Scientist: The target is Phosphotransferase system IIB components, from Bacillota.

Target sequence: MRQSVGQIVQAVGGKENIIAATHCVTRLRFALKDEGKVDKEALENIDIVKGSFSVNGQFQVVIGQGLVDKVYNEMVEMTGIGRATKQDIKDAAEKN

Starting binder: DPAYMRAFEAAAIAVFNGKIPLSSLANAKRILISILKKTRSGVRKPGTDAFHRKIVRKINRAISRVRKAKTIKEAKDILLDVDFD

In silico complex, binder last:
């Protein structure tokens, strides 16, 4: 799992590209500085990633229930980004 | 990982990737509402379970919003952004 989480962080442009991140029941939800840095092909090759897309100013990565919270916790620990709420992501997406 | 969540996420990915043709607004509404209704029918709940009632309410709101959508893109984005939280 740790390797797959590191691959996700790299594929979204590295921790420096992440303004904020949260998760819902099935998806990681990112506010990114530059969505153009996303490596979509790399994401599709990560075993725990089921799909990804941009919607409503967020970049979203589908993981699935039961795993997404563990993936988010590992990502926060690995990168040192602060935990965020869904409102924090909406606010960050609007300002960016 | 509940089957209705997996099926919904697979459908959302297919819609985003253009694998499901949405040829007109009326046709898009029919298809997107059908996906939402199928997801709703898969939600297994005991009668007064607040968690499953919330999921059904979220699906019903999404159906209502898709019915009111004025463009195919608007309808697609409503479907894509549904969450079960």
């Amino acid at each position: 799992m740790r390797q797959s989480v590191g691959q996700i962080v790299q594929a979204v442009g590295g921790k420096e590209n992440i303004i904020a991140a949260t998760h819902c029941v099935t998806r990681l939800r990112f506010a990114l500085k530059d969505e153009g840095k996303v490596d979509k092909e790399a994401l599709e090759n990560i075993d725990i990633v089921k799909g990804s897309f941009s919607v409503n100013g967020q970049f979203q990565v589908v993981i699935g229930q039961g795993l997404v919270d563990k993936v988010y916790n590992e990502m926060v620990e690995m990168t040192g980004i602060g935990r965020a709420t869904k409102q924090d992501i909406k606010d960050a997406a609007e300002k960016n | 990982d509940p089957a209705y969540m997996r099926a919904f996420e697979a459908a959302a990915i297919a819609v985003f990737n253009g694998k499901i043709p949405l040829s007109s607004l009326a046709n898009a509404k029919r298809i997107l509402i059908s996906i939402l209704k199928k997801t709703r029918s898969g939600v297994r709940k005991p009668g007064t379970d607040a968690f499953h009632r919330k999921i059904v309410r979220k699906i019903n709101r999404a159906i209502s919003r898709v019915r009111k959508a004025k463009t195919i893109k608007e309808a697609k984005d409503i479907l894509l952004d549904v969450d079960f939280d």

Colleague: None of these binders has been made or assayed, so all structures and outcomes are computed predictions.

Scientist: The first round gives the binder serine in place of Pro2 and valine in place of Phe84. What happens?

Colleague: The pair is predicted to be deleterious. Ser2 trades proline's packing against target Gln65 for a backbone hydrogen bond. In the binder's tail, Val84 loses phenylalanine's contact with target Val25, perhaps through its shorter reach. The starting design remains the current lead.

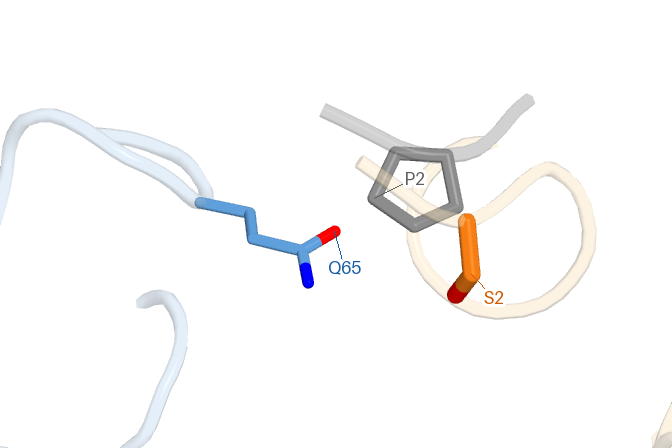
Serine in place of Pro2 beside target Gln65, with old side chains gray, new ones orange and target residues blue. These views use one predicted model apiece and draw its polar contacts as dashes; the text goes by what most predictions agree on, which may be fewer bonds.

Scientist: What about threonine in place of Pro2, leucine in place of Asp81 and proline in place of Phe84?

Colleague: These are predicted to be strongly deleterious, and no reliable binding arrangement emerges. Asp81 forms a salt bridge with target Arg29 and hydrogen bonds with target Asn56 and Gln60. Leucine's side chain can do neither, but the blame cannot be divided among the replacements.

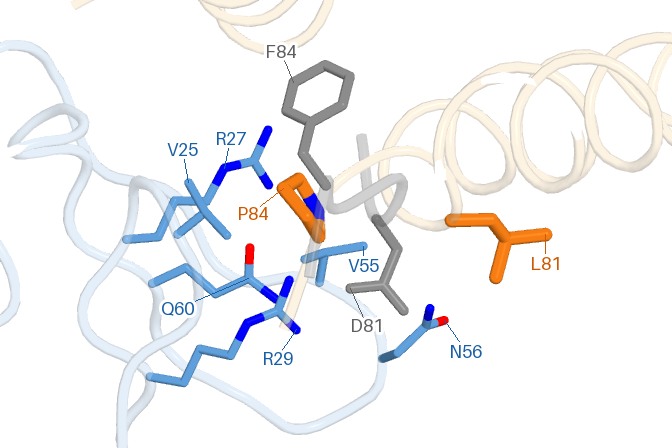
Leucine in place of Asp81 and proline in place of Phe84, overlaid on the earlier pose near target Val25, Arg29 and Asn56.

Scientist: And isoleucine in place of Pro2, with leucine in place of Glu9?

Colleague: The predicted effect is deleterious. Ile2 still meets target Gln65. In the binder's first helix, Leu9 keeps glutamate's packing against target Thr26 and Val62, but loses its hydrogen bond to Thr26 and salt bridge to target Arg27. Filling that space is probably not enough.

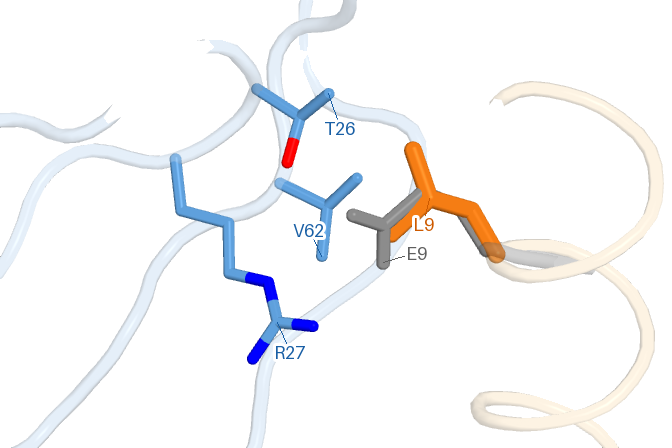
Leucine in place of Glu9, with target Thr26, Arg27 and Val62.

Scientist: Next comes serine in place of Asp1 and tyrosine in place of Phe16.

Colleague: That is predicted to be beneficial, and becomes the current lead. Ser1 gives up a salt bridge with target Lys50 and only grazes target Gln65. Tyr16, in the first helix, keeps an aromatic ring against target Phe53 and adds a hydroxyl. These contacts do not explain the gain.

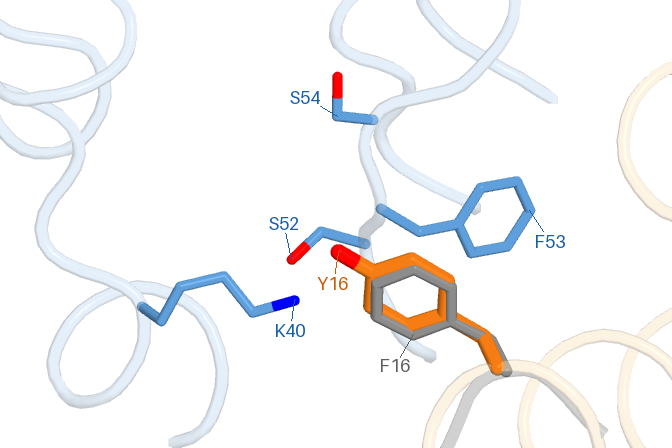
Tyrosine in place of Phe16, with target Ser52, Phe53 and Ser54.

Scientist: How does histidine in place of Pro46 fare with alanine in place of Asp81?

Colleague: They are predicted to be beneficial, so both join the current lead. Position 46, in the second helix, has no lasting target contact either way. Ala81, in the fourth, sheds aspartate's bonds to target Arg29, Asn56 and Gln60, while binder Asp85 gains a hydrogen bond to the backbone of target Val25. Aspartate at 81 appears dispensable.

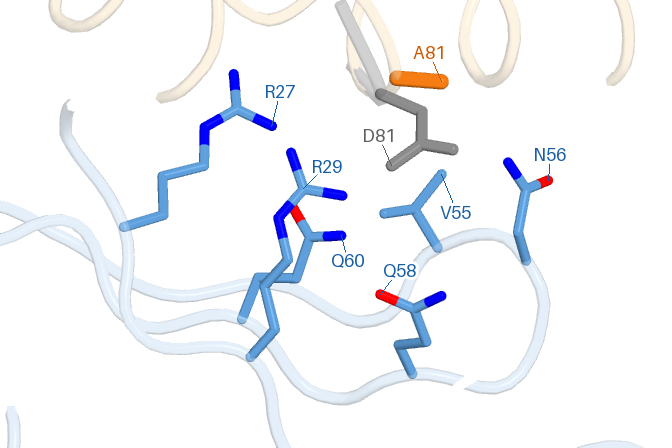
Alanine in place of Asp81, with target Arg29, Asn56 and Gln60.

Scientist: Now phenylalanine in place of Met5, phenylalanine in place of Tyr16 and glutamate in place of Asp83?

Colleague: A strongly deleterious result is predicted, with no dependable model of the complex. In the current lead, flexible Met5 nestles against target Val25, Thr26 and Gln65, Tyr16 hydrogen-bonds to the backbone of target Ser54, and Asp83 pairs with target Arg29 and Lys86. Disturbing any of these could be responsible.

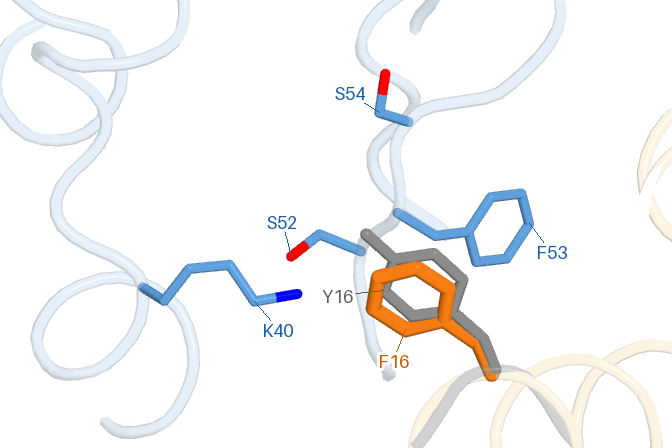
Phenylalanine in place of Tyr16, overlaid on the earlier pose near target Phe53 and Ser54.

Scientist: Suppose we take tyrosine in place of Glu9, proline in place of Leu80 and glutamate in place of Asp85.

Colleague: This set is predicted to be strongly deleterious. Tyr9 hydrogen-bonds to target Thr26 and Arg27 but cannot form a salt bridge. Pro80 loses leucine's contact with target Phe53 and may strain the fourth helix. Glu85 still pairs with target Lys86, but loses the bond to target Val25's backbone.

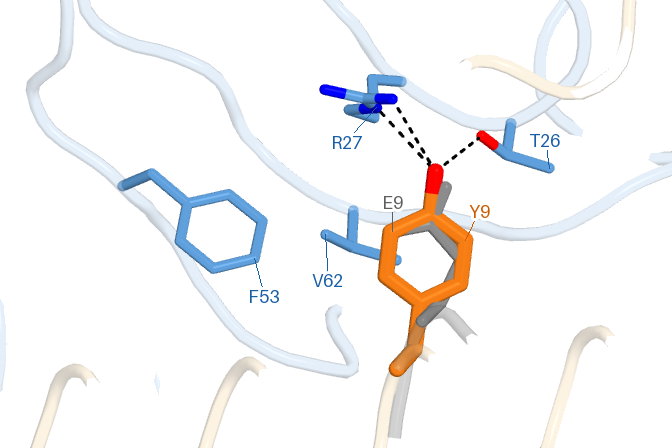
Tyrosine in place of Glu9, with target Thr26, Arg27, Phe53 and Val62.

Scientist: What of glutamine in place of Phe8 and tryptophan in place of Ala12?

Colleague: The prediction is strongly deleterious. Both first-helix positions only brush target Arg27, before and after. However, binder Met5 loses contact with target Thr26 and binder Glu9 loses its hydrogen bond there, suggesting that the helix sits differently.

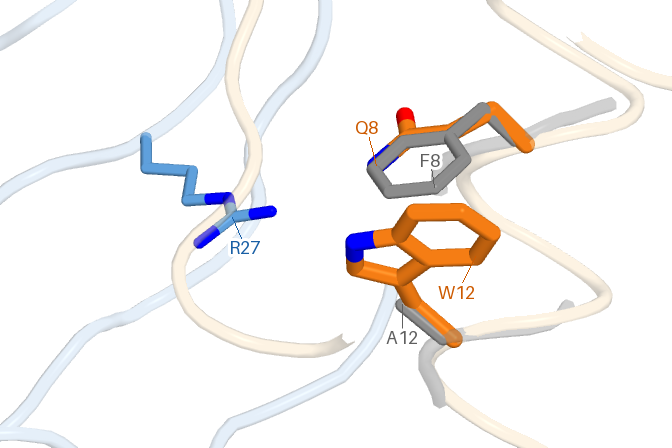
Glutamine in place of Phe8 and tryptophan in place of Ala12, near target Arg27.

Scientist: And alanine in place of Glu9, with asparagine in place of Phe84?

Colleague: Together they are predicted to be strongly deleterious. Ala9 is too small and nonpolar to engage target Thr26 and Arg27. Asn84 leaves target Val25 and hydrogen-bonds to target Arg27 and Arg29, while neighboring binder Asp83 loses its salt bridges. The tail seems to rearrange.

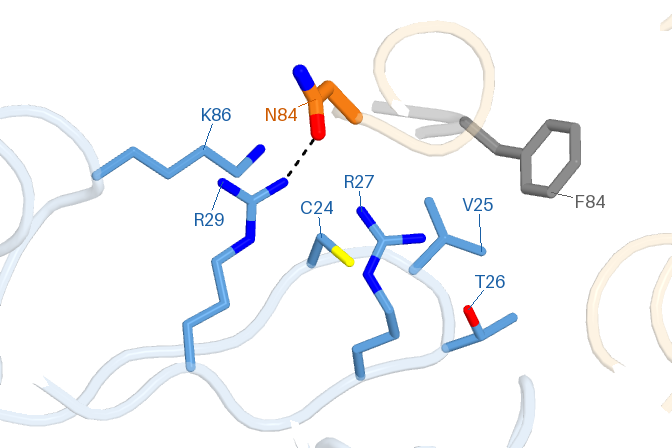
Asparagine in place of Phe84, with target Val25, Arg27 and Arg29.

Scientist: This round has aspartate in place of Glu9, serine in place of Ala11 and methionine in place of Leu80.

Colleague: It is predicted to be strongly deleterious, for no obvious reason in the contacts. Asp9 packs less against target Thr26 but keeps the hydrogen bond and the salt bridge to target Arg27. Ser11 stays clear of the target, and Met80 preserves leucine's contacts with target Arg27, Phe53 and Val55.

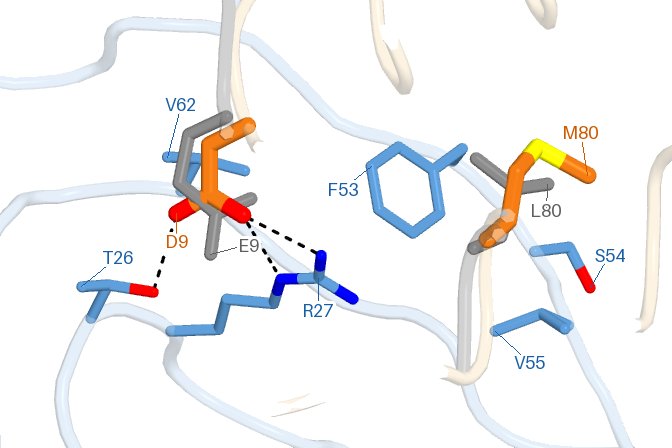
Aspartate in place of Glu9 and methionine in place of Leu80, with target Thr26, Arg27, Phe53 and Val55.

Scientist: What about alanine in place of Pro2, with leucine in place of Glu9?

Colleague: That pairing is predicted to be deleterious. Ala2 gains a backbone hydrogen bond to target Gln65, but Leu9 again forfeits the polar bonds to target Thr26 and Arg27. The repetition points toward leucine, although Pro2 changes both times.

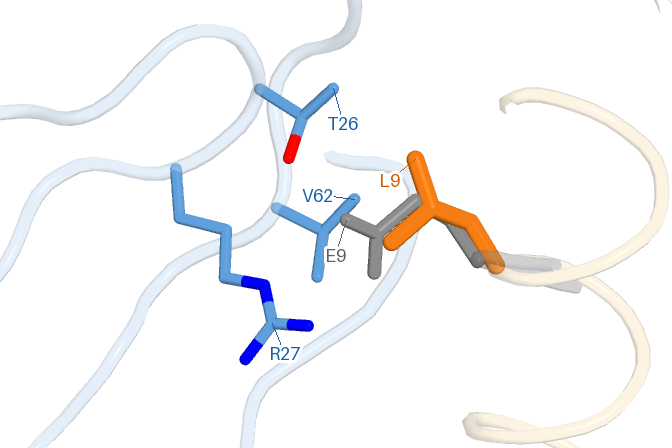
Leucine in place of Glu9, beside target Thr26, Arg27 and Val62.

Scientist: Then glycine in place of Asp49, arginine in place of Lys76 and glutamate in place of Ala81?

Colleague: These are predicted to be beneficial and enter the current lead. Glu81 reaches target Asn56, which alanine only skims, and hydrogen-bonds to it. Arg76 lightly meets target Ser54, and loop position 49 stays off the interface. Glutamate's length and polarity plausibly help, though its effect is not isolated.

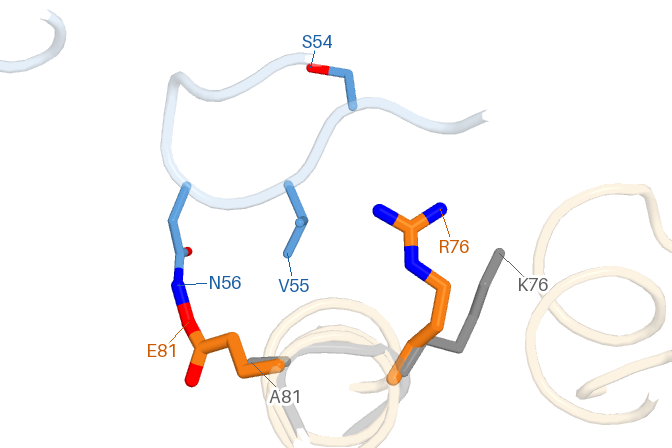
Glutamate in place of Ala81 and arginine in place of Lys76, with target Ser54, Val55 and Asn56.

Scientist: How about glutamine in place of Tyr16 and isoleucine in place of Phe84?

Colleague: Losing both rings is predicted to be strongly deleterious. Gln16 still lies against target Phe53 but lacks the hydrogen bond to target Ser54's backbone. Ile84, like valine earlier, fails to hold target Val25, so hydrophobicity alone seems insufficient there.

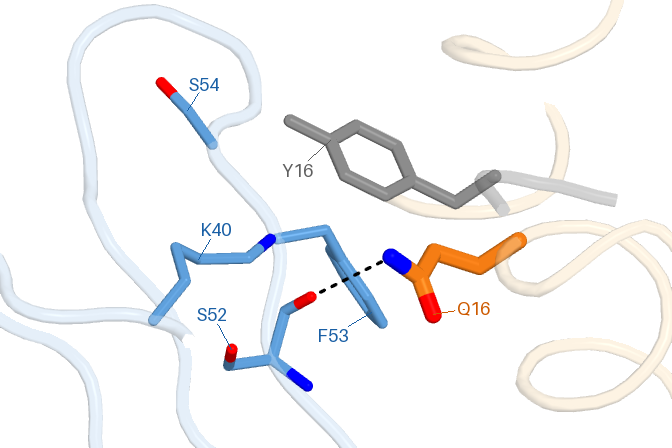
Glutamine in place of Tyr16, with target Phe53 and Ser54.

Scientist: And aspartate in place of Glu9, with tyrosine in place of Phe51?

Colleague: The change is predicted to be beneficial, making this the current lead. The shorter Asp9 retains the bonds to target Thr26 and Arg27. Binder Ile13 now meets target Phe53, and binder Val82's backbone bonds to Arg27. Tyr51, in the third helix, has no steady partner on the target. Asp9's earlier setback may therefore come from Ser11 or Met80.

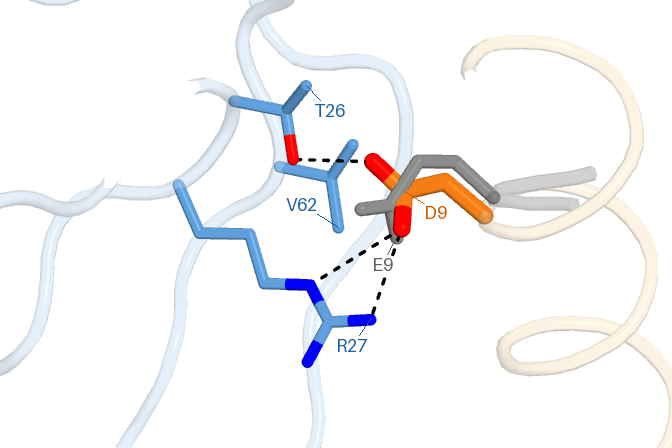
Aspartate in place of Glu9, with target Thr26, Arg27 and Val62.

Scientist: What follows from valine in place of Leu80 and methionine in place of Asp83?

Colleague: The predicted outcome is strongly deleterious. Val80 still touches target Phe53 and Val55 but loses its backbone hydrogen bond to target Arg27. Met83 makes such a bond itself, yet being uncharged, it surrenders the salt bridges to target Arg29 and Lys86.

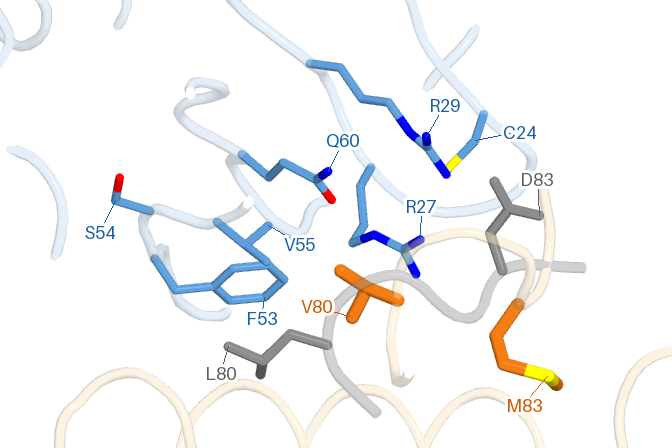
Valine in place of Leu80 and methionine in place of Asp83, with target Arg27, Arg29, Phe53 and Val55.

Scientist: Consider glutamate in place of Asp77, glutamate in place of Asp83 and isoleucine in place of Asp85.

Colleague: Those are predicted to be strongly deleterious. Glu77 shifts from target Val55 to Asn56. Glu83 keeps its salt bridges but leaves target Cys24. Ile85 loses aspartate's links to target Cys24, Val25's backbone and Lys86, presumably loosening the tail.

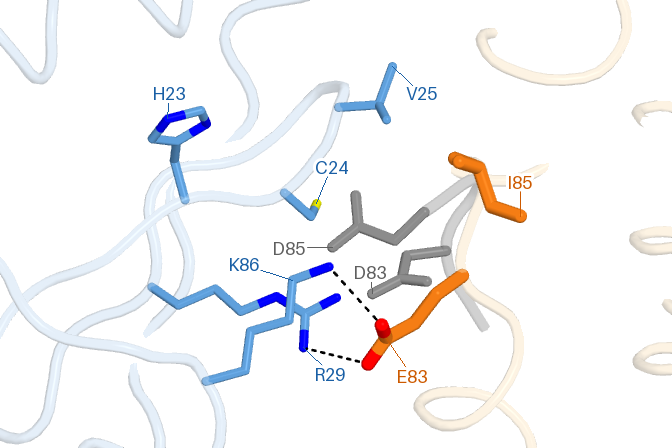
Glutamate in place of Asp83 and isoleucine in place of Asp85, with target Cys24, Val25, Arg29 and Lys86.

Scientist: And leucine in place of Glu81, with tryptophan in place of Phe84?

Colleague: This round is predicted to be strongly deleterious. In the current lead, Glu81 pairs with target Arg29 and hydrogen-bonds to target Asn56, whereas leucine merely rests against target Val55 and Asn56. Trp84 keeps the contact with target Val25, but binder Val82 and Asp85 lose hydrogen bonds, perhaps because its bulk displaces the tail.

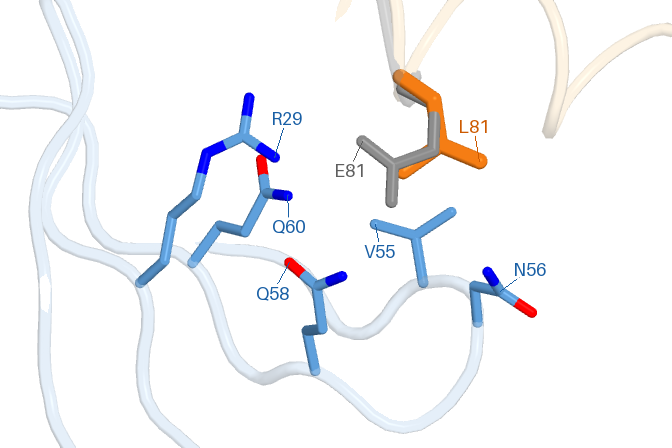
Leucine in place of Glu81, with target Arg29, Val55 and Asn56.

Scientist: What about glutamate in place of Asp9 and glutamate in place of Asp83?

Colleague: Lengthening both acids is predicted to be strongly deleterious, although their salt bridges survive. Glu83 again leaves target Cys24, binder Phe84 loses target Val25, and binder Ile13 loses target Phe53. Since Glu9 serves in earlier leads, Glu83 is the likelier cause, suggesting that length matters alongside charge.

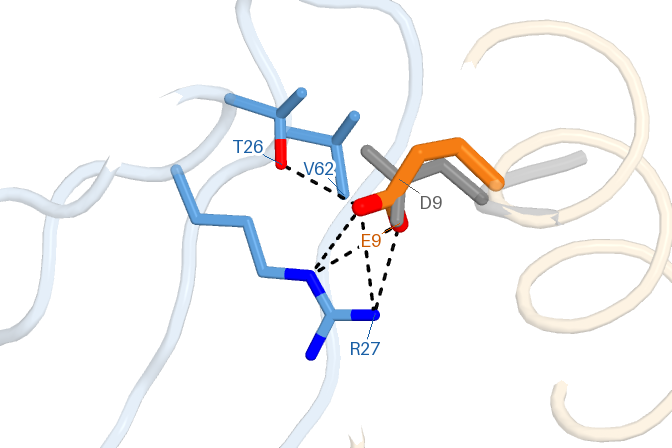
Glutamate in place of Asp9, with target Thr26, Arg27 and Val62.

Scientist: And threonine in place of Ile13, with glutamate in place of Val82?

Colleague: They are predicted to be deleterious. Ile13 spans target Lys50, Gly51, Phe53 and Val62, while the smaller, more polar threonine retains only Gly51. Glu82 keeps the backbone bond to target Arg27, so lost hydrophobic packing is the more evident explanation.

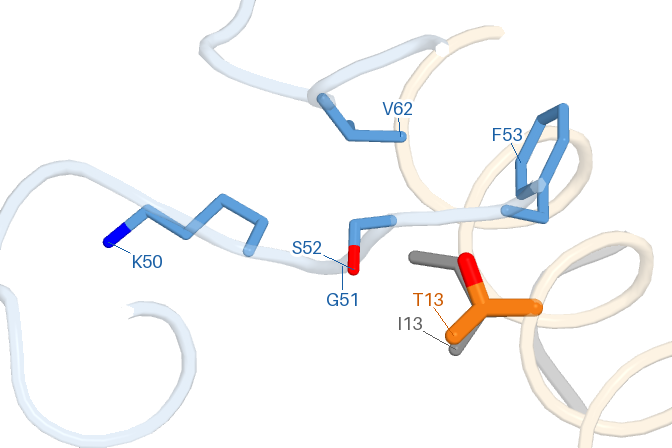
Threonine in place of Ile13, with target Lys50, Gly51, Phe53 and Val62.

Scientist: Which design comes out best?

Colleague: The current lead, carrying Ser1, Asp9, Tyr16, His46, Gly49, Tyr51, Arg76 and Glu81. It is predicted to be far better than the start, with a confidently modelled interface.

Final binder: SPAYMRAFDAAAIAVYNGKIPLSSLANAKRILISILKKTRSGVRKHGTGAYHRKIVRKINRAISRVRKAKTIKEARDILLEVDFD

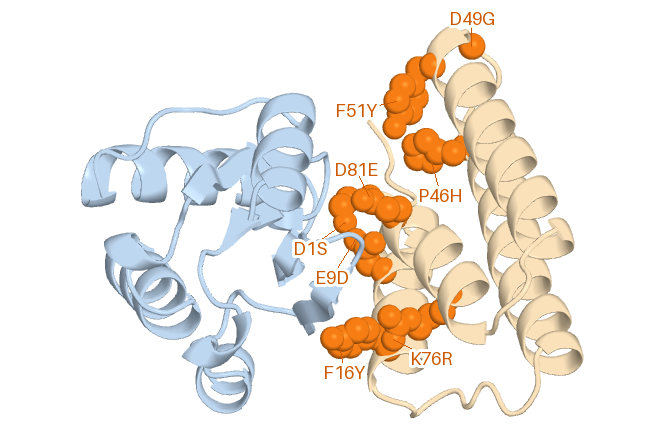
The final complex, target pale blue and binder pale orange, with side chains that differ from the start as orange spheres.

Scientist: So what does this target want from a binder?

Colleague: The predictions favor acids facing its positive charges and hydrophobic side chains covering the surfaces beside them. In the binder's first helix, that means an acid at 9 for target Thr26 and Arg27, with Met5 against target Val25, and Ile13 and Tyr16 against target Phe53. In the fourth helix, Leu80 covers target Phe53 and Val55, while Glu81 reaches target Arg29 and Asn56, though alanine is tolerated there. The tail favors short acids at 83 and 85, near target Cys24 and Lys86, flanking Phe84 against target Val25.

The predictions argue against uncharged residues at 9, leucine at 81, lengthening Asp83, shrinking Ile13 and replacing Leu80 or Phe84. Because these replacements always come in groups, each preference is an inference.